A binder for this site on the Peptidase MA-like domain-containing protein had a mixed surface to cover. Strands carrying valine, tyrosine and glutamine lay beside loops and a helix bearing acidic groups, so the problem was to bury nonpolar surface without stranding polar atoms that needed a partner. Every structure and binding outcome described here was computed, and none was measured.

Target sequence: MGVRILNDLPEIAVHNIQEFLLETGLTLPPTPVVIYEAESLDEFHRLTGKPYSIGGVYSDFQIVIQPVQILKRKGVFIQVLTHELLHWILYGLEEKYQEPLISWWLGLRKDESFTHYLDLNYNGDLALFVRLHWKDQRIPPR

Starting minibinder, 67 residues: SSSRYGRRVTARALRLFLRIIRSALESGKSDEKIRELLEAFIEANGAVPEDARAIRRIVEELIRARR

Predicted complex (target, then binder):
């Protein structure tokens, strides 16, 4: 499934994304993202190389998630989907900051080393942090 | 300016994409859904026209081979 606008997503994920865009000052990426639901845990592992404890991955504007029914039974479907969509939204952010930022934000910003780092270095301003670490995306890859 | 049209699709991106397409075909996704994935991938990667045509050809061939 290619996703370009929020209407294609579960309503709860849309809410989370809208809040994130407001706090970071970002807009939706200009390009879509491919979303693929693996048919089984074995297929997920074959596609991604990740252990079964990992519910989804993002790479090169492509998202692969474990079977939705499995993720729902574990109670983590929306969390997993939102996590990978935030990688897509953060496509221009320096790669080393993506997982720390996403984990911190989805973890309700509590008692994390990232909160301390953001407070000390950016006066708690998430939009400033994102802007300062955004790479120039105008140079074409080969 | 022309950066989105001047990119070659990386081998890493294409390998993952073709694995996704083969899996989607095997799981019985419709031709329309497969083509939707294809066009999203081409747009997202800013493929030069030559790459876009080649990737479309590969995917259409895979669709036909399923039948």
């Amino acid at each position: 499934m290619g996703v370009r606008i929020l209407n294609d997503l579960p309503e709860i994920a849309v809410h989370n994304i809208q809040e994130f865009l407001l706090e970071t000052g970002l807009t939706l990426p200009p390009t879509p993202v491919v979303i693929y639901e693996a048919e089984s845990l074995d297929e997920f592992h074959r596609l991604t190389g990740k252990p079964y404890s990992i519910g989804g991955v993002y790479s090169d504007f492509q998202i692969v998630i474990q079977p939705v029914q499995i993720l729902k039974r574990k109670g983590v479907f929306i969390q997993v989907l939102t996590h990978e969509l935030l990688h897509w939204i953060l496509y221009g952010l320096e790669e080393k900051y993506q997982e720390p930022l996403i984990s911190w934000w989805l973890g309700l910003r509590k008692d994390e080393s990232f909160t301390h780092y953001l407070d000390l270095n950016y006066n708690g301003d998430l939009a400033l942090f994102v802007r300062l670490h955004w790479k120039d995306q105008r140079i074409p890859p080969r | 300016s022309s950066s989105r049209y001047g990119r070659r699709v990386t081998a890493r991106a294409l390998r993952l994409f073709l694995r996704i397409i083969r899996s989607a075909l095997e799981s019985g996704k419709s031709d329309e859904k497969i083509r939707e994935l294809l066009e999203a991938f081409i747009e997202a990667n800013g493929a030069v026209p030559e790459d876009a045509r080649a990737i479309r050809r590969i995917v259409e061939e895979l669709i036909r081979a399923r039948r």

The starting binder met the target through its first two helices. Each step made one or more substitutions in the incumbent, the best design up to that point.

## Step 1: R19T and I20S

In the binder's first helix, R19 hydrogen-bonded to the backbone of target L47, and I20 rested against target Y36 and V64. In simulations of the complex, the R19T/I20S variant bound far less favorably than the incumbent, and the starting design stayed.

The variant had no reliable placement on the target. Threonine lacks arginine's reach and serine lacks isoleucine's nonpolar bulk, so either loss could have been responsible.

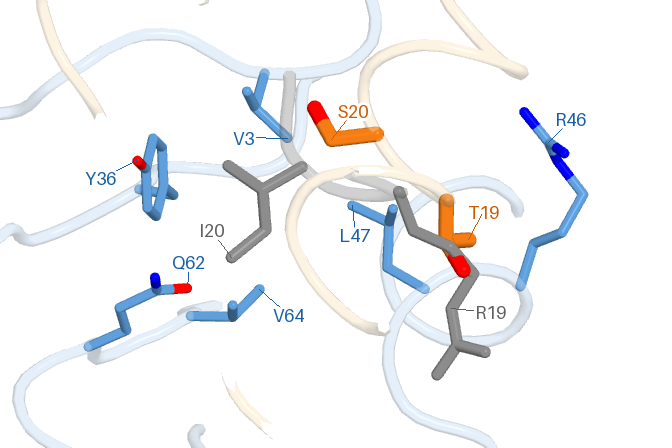
R19T and I20S near target V3, Y36, L47 and V64, with old side chains gray, new ones orange and target residues blue. Here and below, any dashes link polar atoms that lie close in one sampled model; a bond that most other predictions lack is treated as absent in the text.

## Step 2: E36R and N45V

In the second helix, binder E36 had no lasting contact with the target, and N45 only grazed target D60. By the model's reckoning, the E36R/N45V variant was a stronger binder, and it became the incumbent.

R36 likewise found no steady partner and V45 still just brushed target D60, so the contacts did not explain the gain.

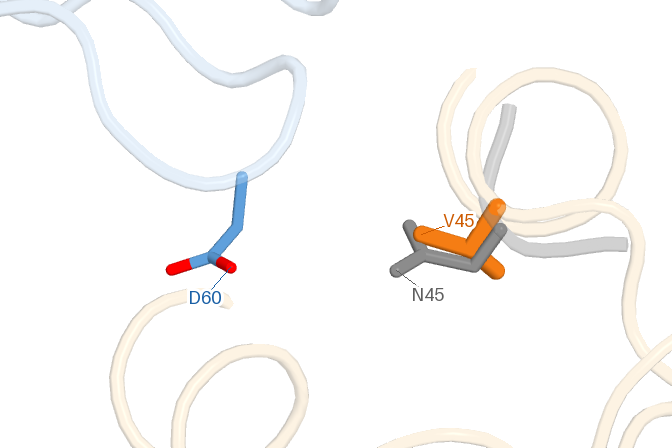
N45V beside target D60.

## Step 3: R4P, K33E and L37K

Binder R4, in the opening loop, and K33, in the second helix, had no regular target partners, while L37 lightly touched target V34, I35 and Y36. The R4P/K33E/L37K variant showed far better predicted binding, and all three substitutions were carried forward.

P4 and E33 remained uninvolved, but K37 lay against target V3. Lysine can pack with its hydrocarbon stem while leaving its charged tip in water, which may have suited this spot. The step did not separate its contribution from the other two.

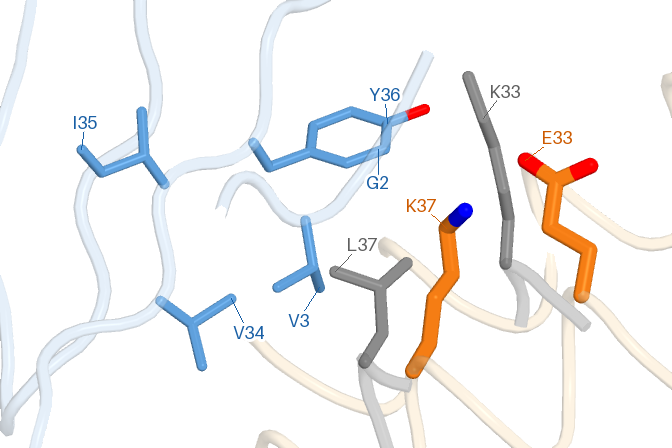
L37K and K33E with target G2, V3, V34, I35 and Y36.

## Step 4: Y5Q and A13L

Binder Y5, in the opening loop, made no sustained contact. A13, in the first helix, sat against target D60 and formed a backbone hydrogen bond with target Q62. Frankly, the Y5Q/A13L mutant looked like a large setback in the predictions, and it was dropped.

No dependable complex emerged. An alanine at an interface often marks a close approach, and leucine may have been too large to fit, although an effect of Y5Q could not be excluded.

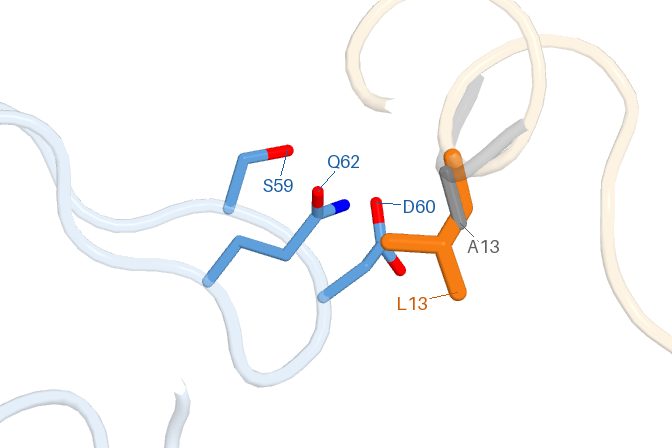
A13L, overlaid on the incumbent's pose, near target S59, D60 and Q62.

## Step 5: I20V, K37L and I63R

Binder I20 now packed against target Y36 and L47, and K37 against target V3. I63, in the third helix, had no steady partner on the target. The I20V/K37L/I63R variant was predicted to engage the target far less strongly than the incumbent did, and was discarded.

V20 kept target Y36 but lost L47, L37 met target I5 and Y36, and R63 stayed unengaged. Trimming position 20 or undoing the lysine may have loosened the interface, while a charge at 63 could have disturbed the binder's own fold.

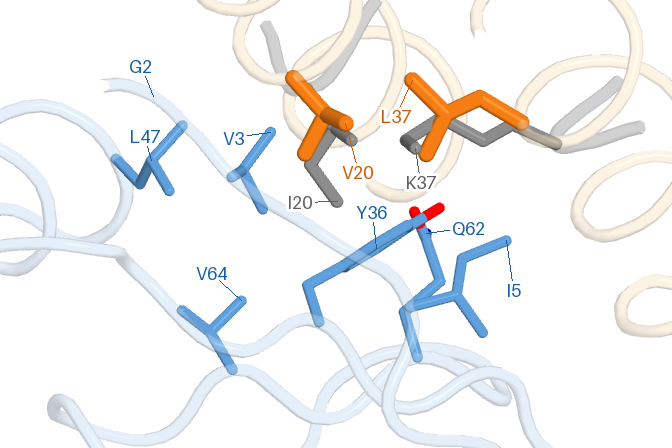
I20V and K37L among target V3, I5, Y36 and L47.

## Step 6: A44L and V45K

In the second helix, binder A44 made a backbone hydrogen bond with target T31, and V45 skimmed target D60 and F61. For modelled binding, A44L with V45K was highly detrimental, so the incumbent stood.

The variant could not be placed with confidence. A backbone hydrogen bond requires a close approach, which either of the larger side chains might have obstructed.

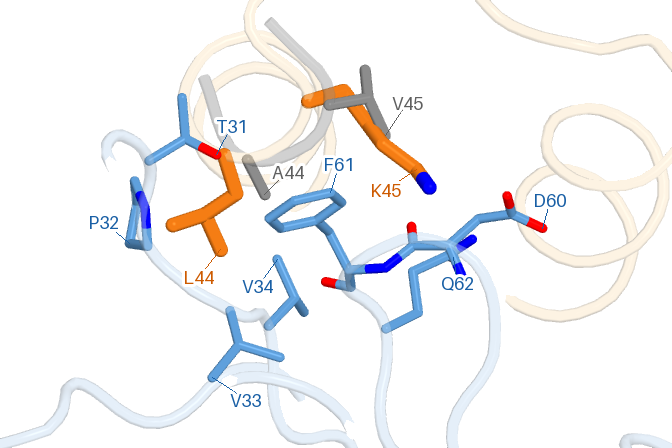
A44L and V45K, overlaid on the incumbent's pose, near target T31, P32, D60 and F61.

## Step 7: R7D

Binder R7 reached from the opening loop to lie against target F61. In the simulated complex, the R7D variant bound much less favorably than the incumbent, and arginine was retained.

D7 held no lasting contact, and new packing between binder R19 and target L47 did not compensate. Arginine's long chain and flat, positive head suit an aromatic ring, an interaction that short, negative aspartate probably could not replace.

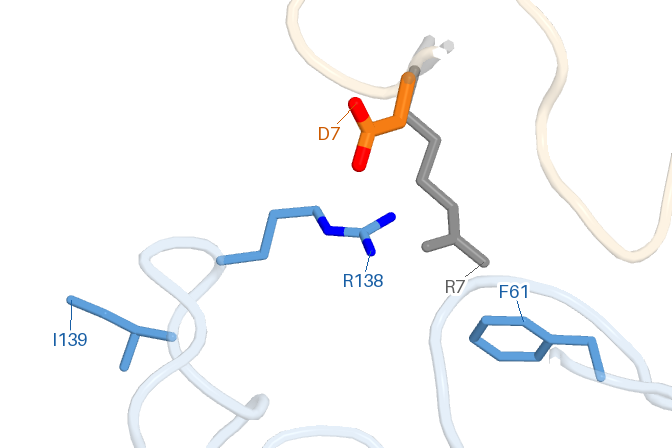
R7D with target F61, R138 and I139.

## Step 8: K37M and F41Y

One turn apart on the second helix, binder K37 leaned on target V3 and F41 on target Q62. The model judged the K37M/F41Y variant a far weaker binder than the incumbent, and neither substitution was kept.

Its position on the target was uncertain. Methionine removed a charged hydrogen-bond donor, and tyrosine added a hydroxyl that needed room and a partner. Either could have been costly.

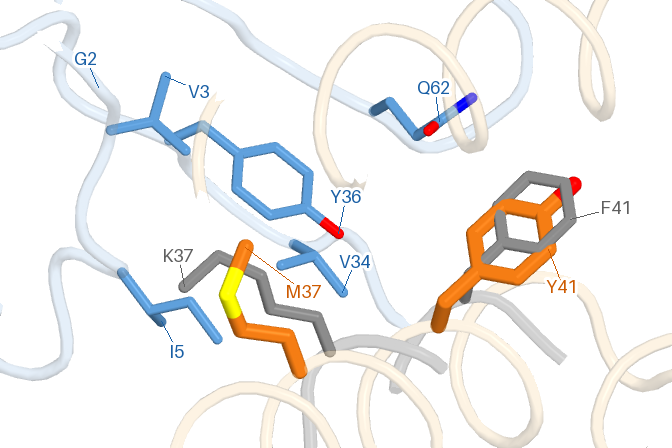
K37M and F41Y near target V3, I5, Y36 and Q62.

## Step 9: F41L

Binder F41, whose ring lay against target Q62, was changed on its own. The F41L variant showed far poorer computed binding and was set aside.

The binder adopted a different pose, with L41 against target V3. Since leucine is also hydrophobic, the size and flat shape of phenylalanine probably helped to hold the earlier arrangement.

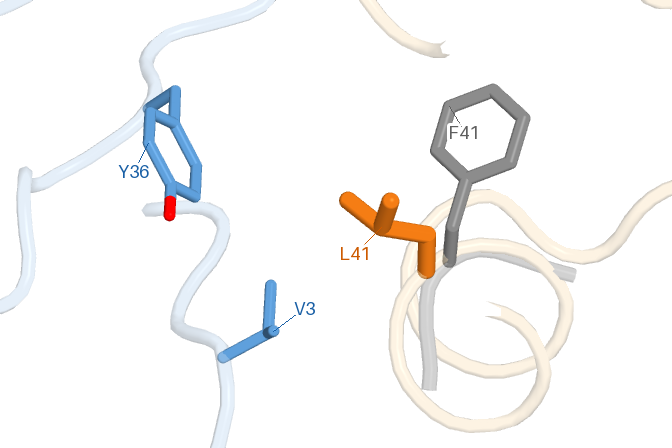
F41L near target V3 and Y36, with the incumbent overlaid on the variant's pose.

## Step 10: K29Q

Binder K29, in the loop between the first two helices, formed a salt bridge with target E39. In the predictions, the K29Q mutant looked like an improvement, and it became the incumbent.

Q29 instead hydrogen-bonded to the backbone of target M1 and V3. Exposed salt bridges often contribute little because water competes for both charges, and an amide that secured the start of the target chain may have been worth more.

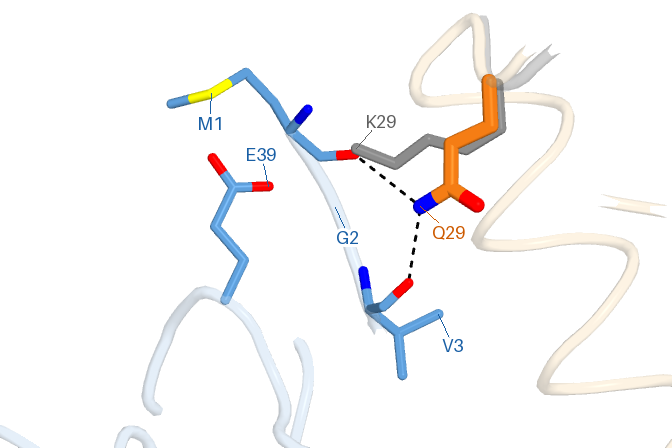
K29Q with target M1, G2, V3 and E39.

## Step 11: Q29L

Leucine next replaced binder Q29, the partner of the target backbone at M1 and V3. The Q29L variant engaged the target far less strongly in the model than the incumbent did, so glutamine stayed.

No trustworthy pose was found. Leucine is close to glutamine in size but, unlike glutamine or lysine, has no side-chain hydrogen-bonding group. The comparison suggested that this position needed polarity, with the amide fitting best.

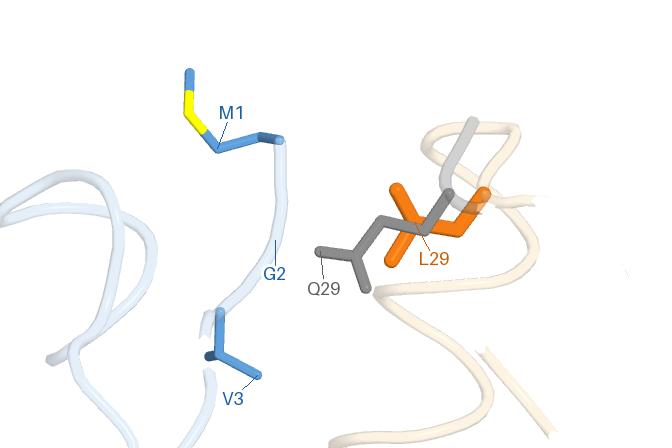
Q29L beside target M1, G2 and V3.

## Step 12: I20V and F41A

Binder I20 nestled among target V3, Y36 and L47, while F41 covered target Q62. For predicted binding, I20V with F41A was severely detrimental, and the pair was rejected.

The complex was left poorly defined. Both substitutions removed nonpolar bulk, and losing the ring was a plausible cause given F41L, but the valine may also have contributed.

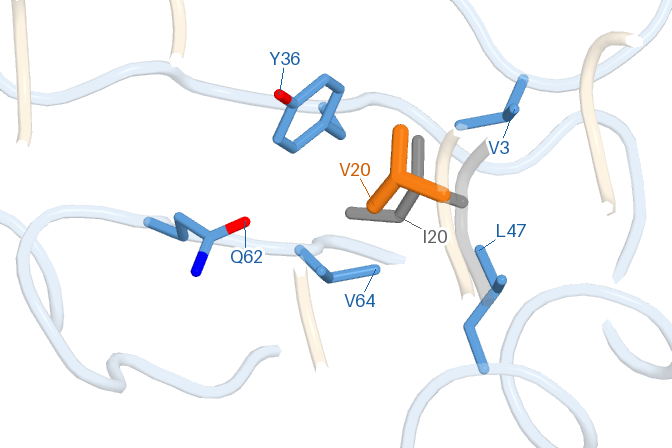
I20V, overlaid on the incumbent's pose, among target V3, Y36, L47, Q62 and V64.

## Step 13: T10Y, R19T and S27T

Binder T10, in the opening loop, grazed target D60. In the first helix, R19 hydrogen-bonded to the backbone of target L47, and S27 brushed target M1, G2, E39 and E43. In simulations, the T10Y/R19T/S27T variant bound far less favorably than the incumbent, which remained in place.

There was no reliable structure to inspect. R19T had now appeared in two poor variants, consistent with a need for arginine's reach, but added bulk at 10 or 27 was another possible cause.

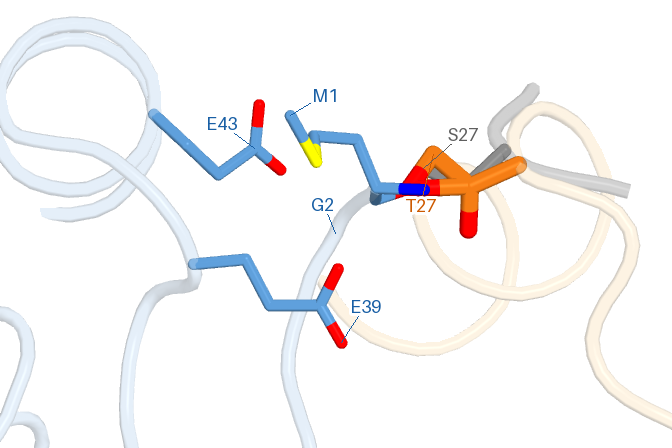
S27T near target M1, G2, E39 and E43.

## Step 14: S2F, R7Q and F41L

In the opening loop, binder S2 had no persistent contact, whereas R7 hydrogen-bonded to target T31 and lay on target F61. Binder F41 still met target Q62. By the model's estimate, the S2F/R7Q/F41L variant was a much weaker binder, and it was not adopted.

Its placement was unresolved. F41L had already been damaging alone, so this result revealed little about the other two substitutions.

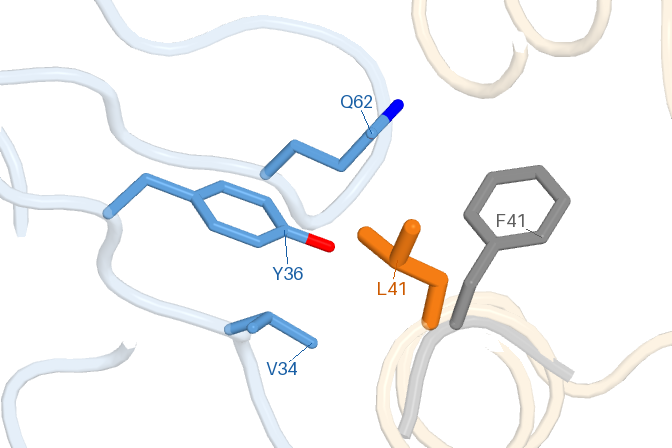
F41L, overlaid on the incumbent's pose, near target V34, Y36 and Q62.

## Step 15: I20V, A44L and V45I

Binder I20 touched target V3, Y36 and L47, A44 held its backbone hydrogen bond with target T31, and V45 just reached target D60. The I20V/A44L/V45I variant showed much poorer predicted binding, leaving the incumbent unchanged.

No convincing pose emerged. All three side chains stayed hydrophobic, which pointed to shape: perhaps too little bulk at 20, or too much at 44 or 45.

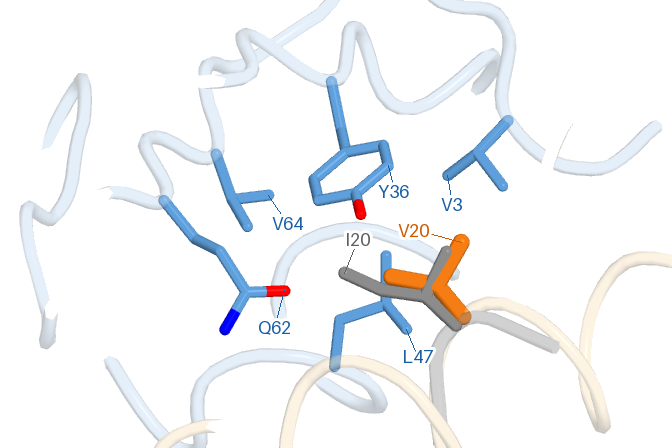
I20V with target V3, Y36, L47, Q62 and V64.

## Step 16: R12E

Binder R12, in the first helix, formed a salt bridge with target D60. As modelled, the R12E mutant looked like a move backward, though a smaller one than the earlier losses, and arginine was kept.

E12 had no stable contact, as might be expected of a carboxylate near another negative charge. Binder T10 gained a hydrogen bond to target D60, which may have softened the loss.

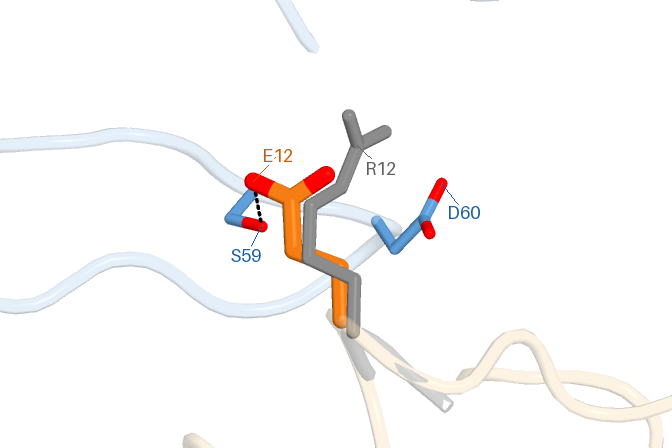
R12E beside target S59 and D60.

## The resulting design

The best design came from step 10 and carried R4P, K29Q, K33E, E36R, L37K and N45V. It was predicted to bind far better than the starting design, with a confidently modelled interface.

Final sequence: SSSPYGRRVTARALRLFLRIIRSALESGQSDEEIRRKLEAFIEAVGAVPEDARAIRRIVEELIRARR

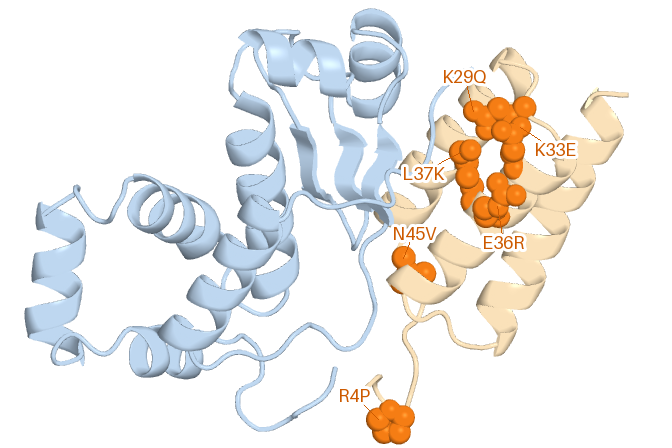
The whole final complex, with the target pale blue, the binder pale orange and side chains that differ from the start as orange spheres.

The clearest preferences came from single substitutions. The predictions favored a binder with phenylalanine at 41 against target Q62, arginine at 7 against target F61 and T31, arginine at 12 opposite target D60, and glutamine at 29 bonding to the backbone of target M1 and V3.

Other preferences rested on combined substitutions and were less certain. Binder I20 supplied nonpolar bulk among target V3, Y36 and L47, and R19 reached the backbone of target L47. Binder K37 both packed against target V3, I5 and Y36 and hydrogen-bonded to the V3 backbone. Small alanines suited binder positions 13 and 44, where the backbone bonded to target Q62 and T31. Binder L16, S23, A40 and E43 also made contacts but were never varied.

The predictions argued against acidic side chains at binder positions 7 and 12 and against leucine at 29 or 41. More tentatively, they disfavored shortening 19 or 20, making 37 purely hydrophobic, and enlarging 13 or 44.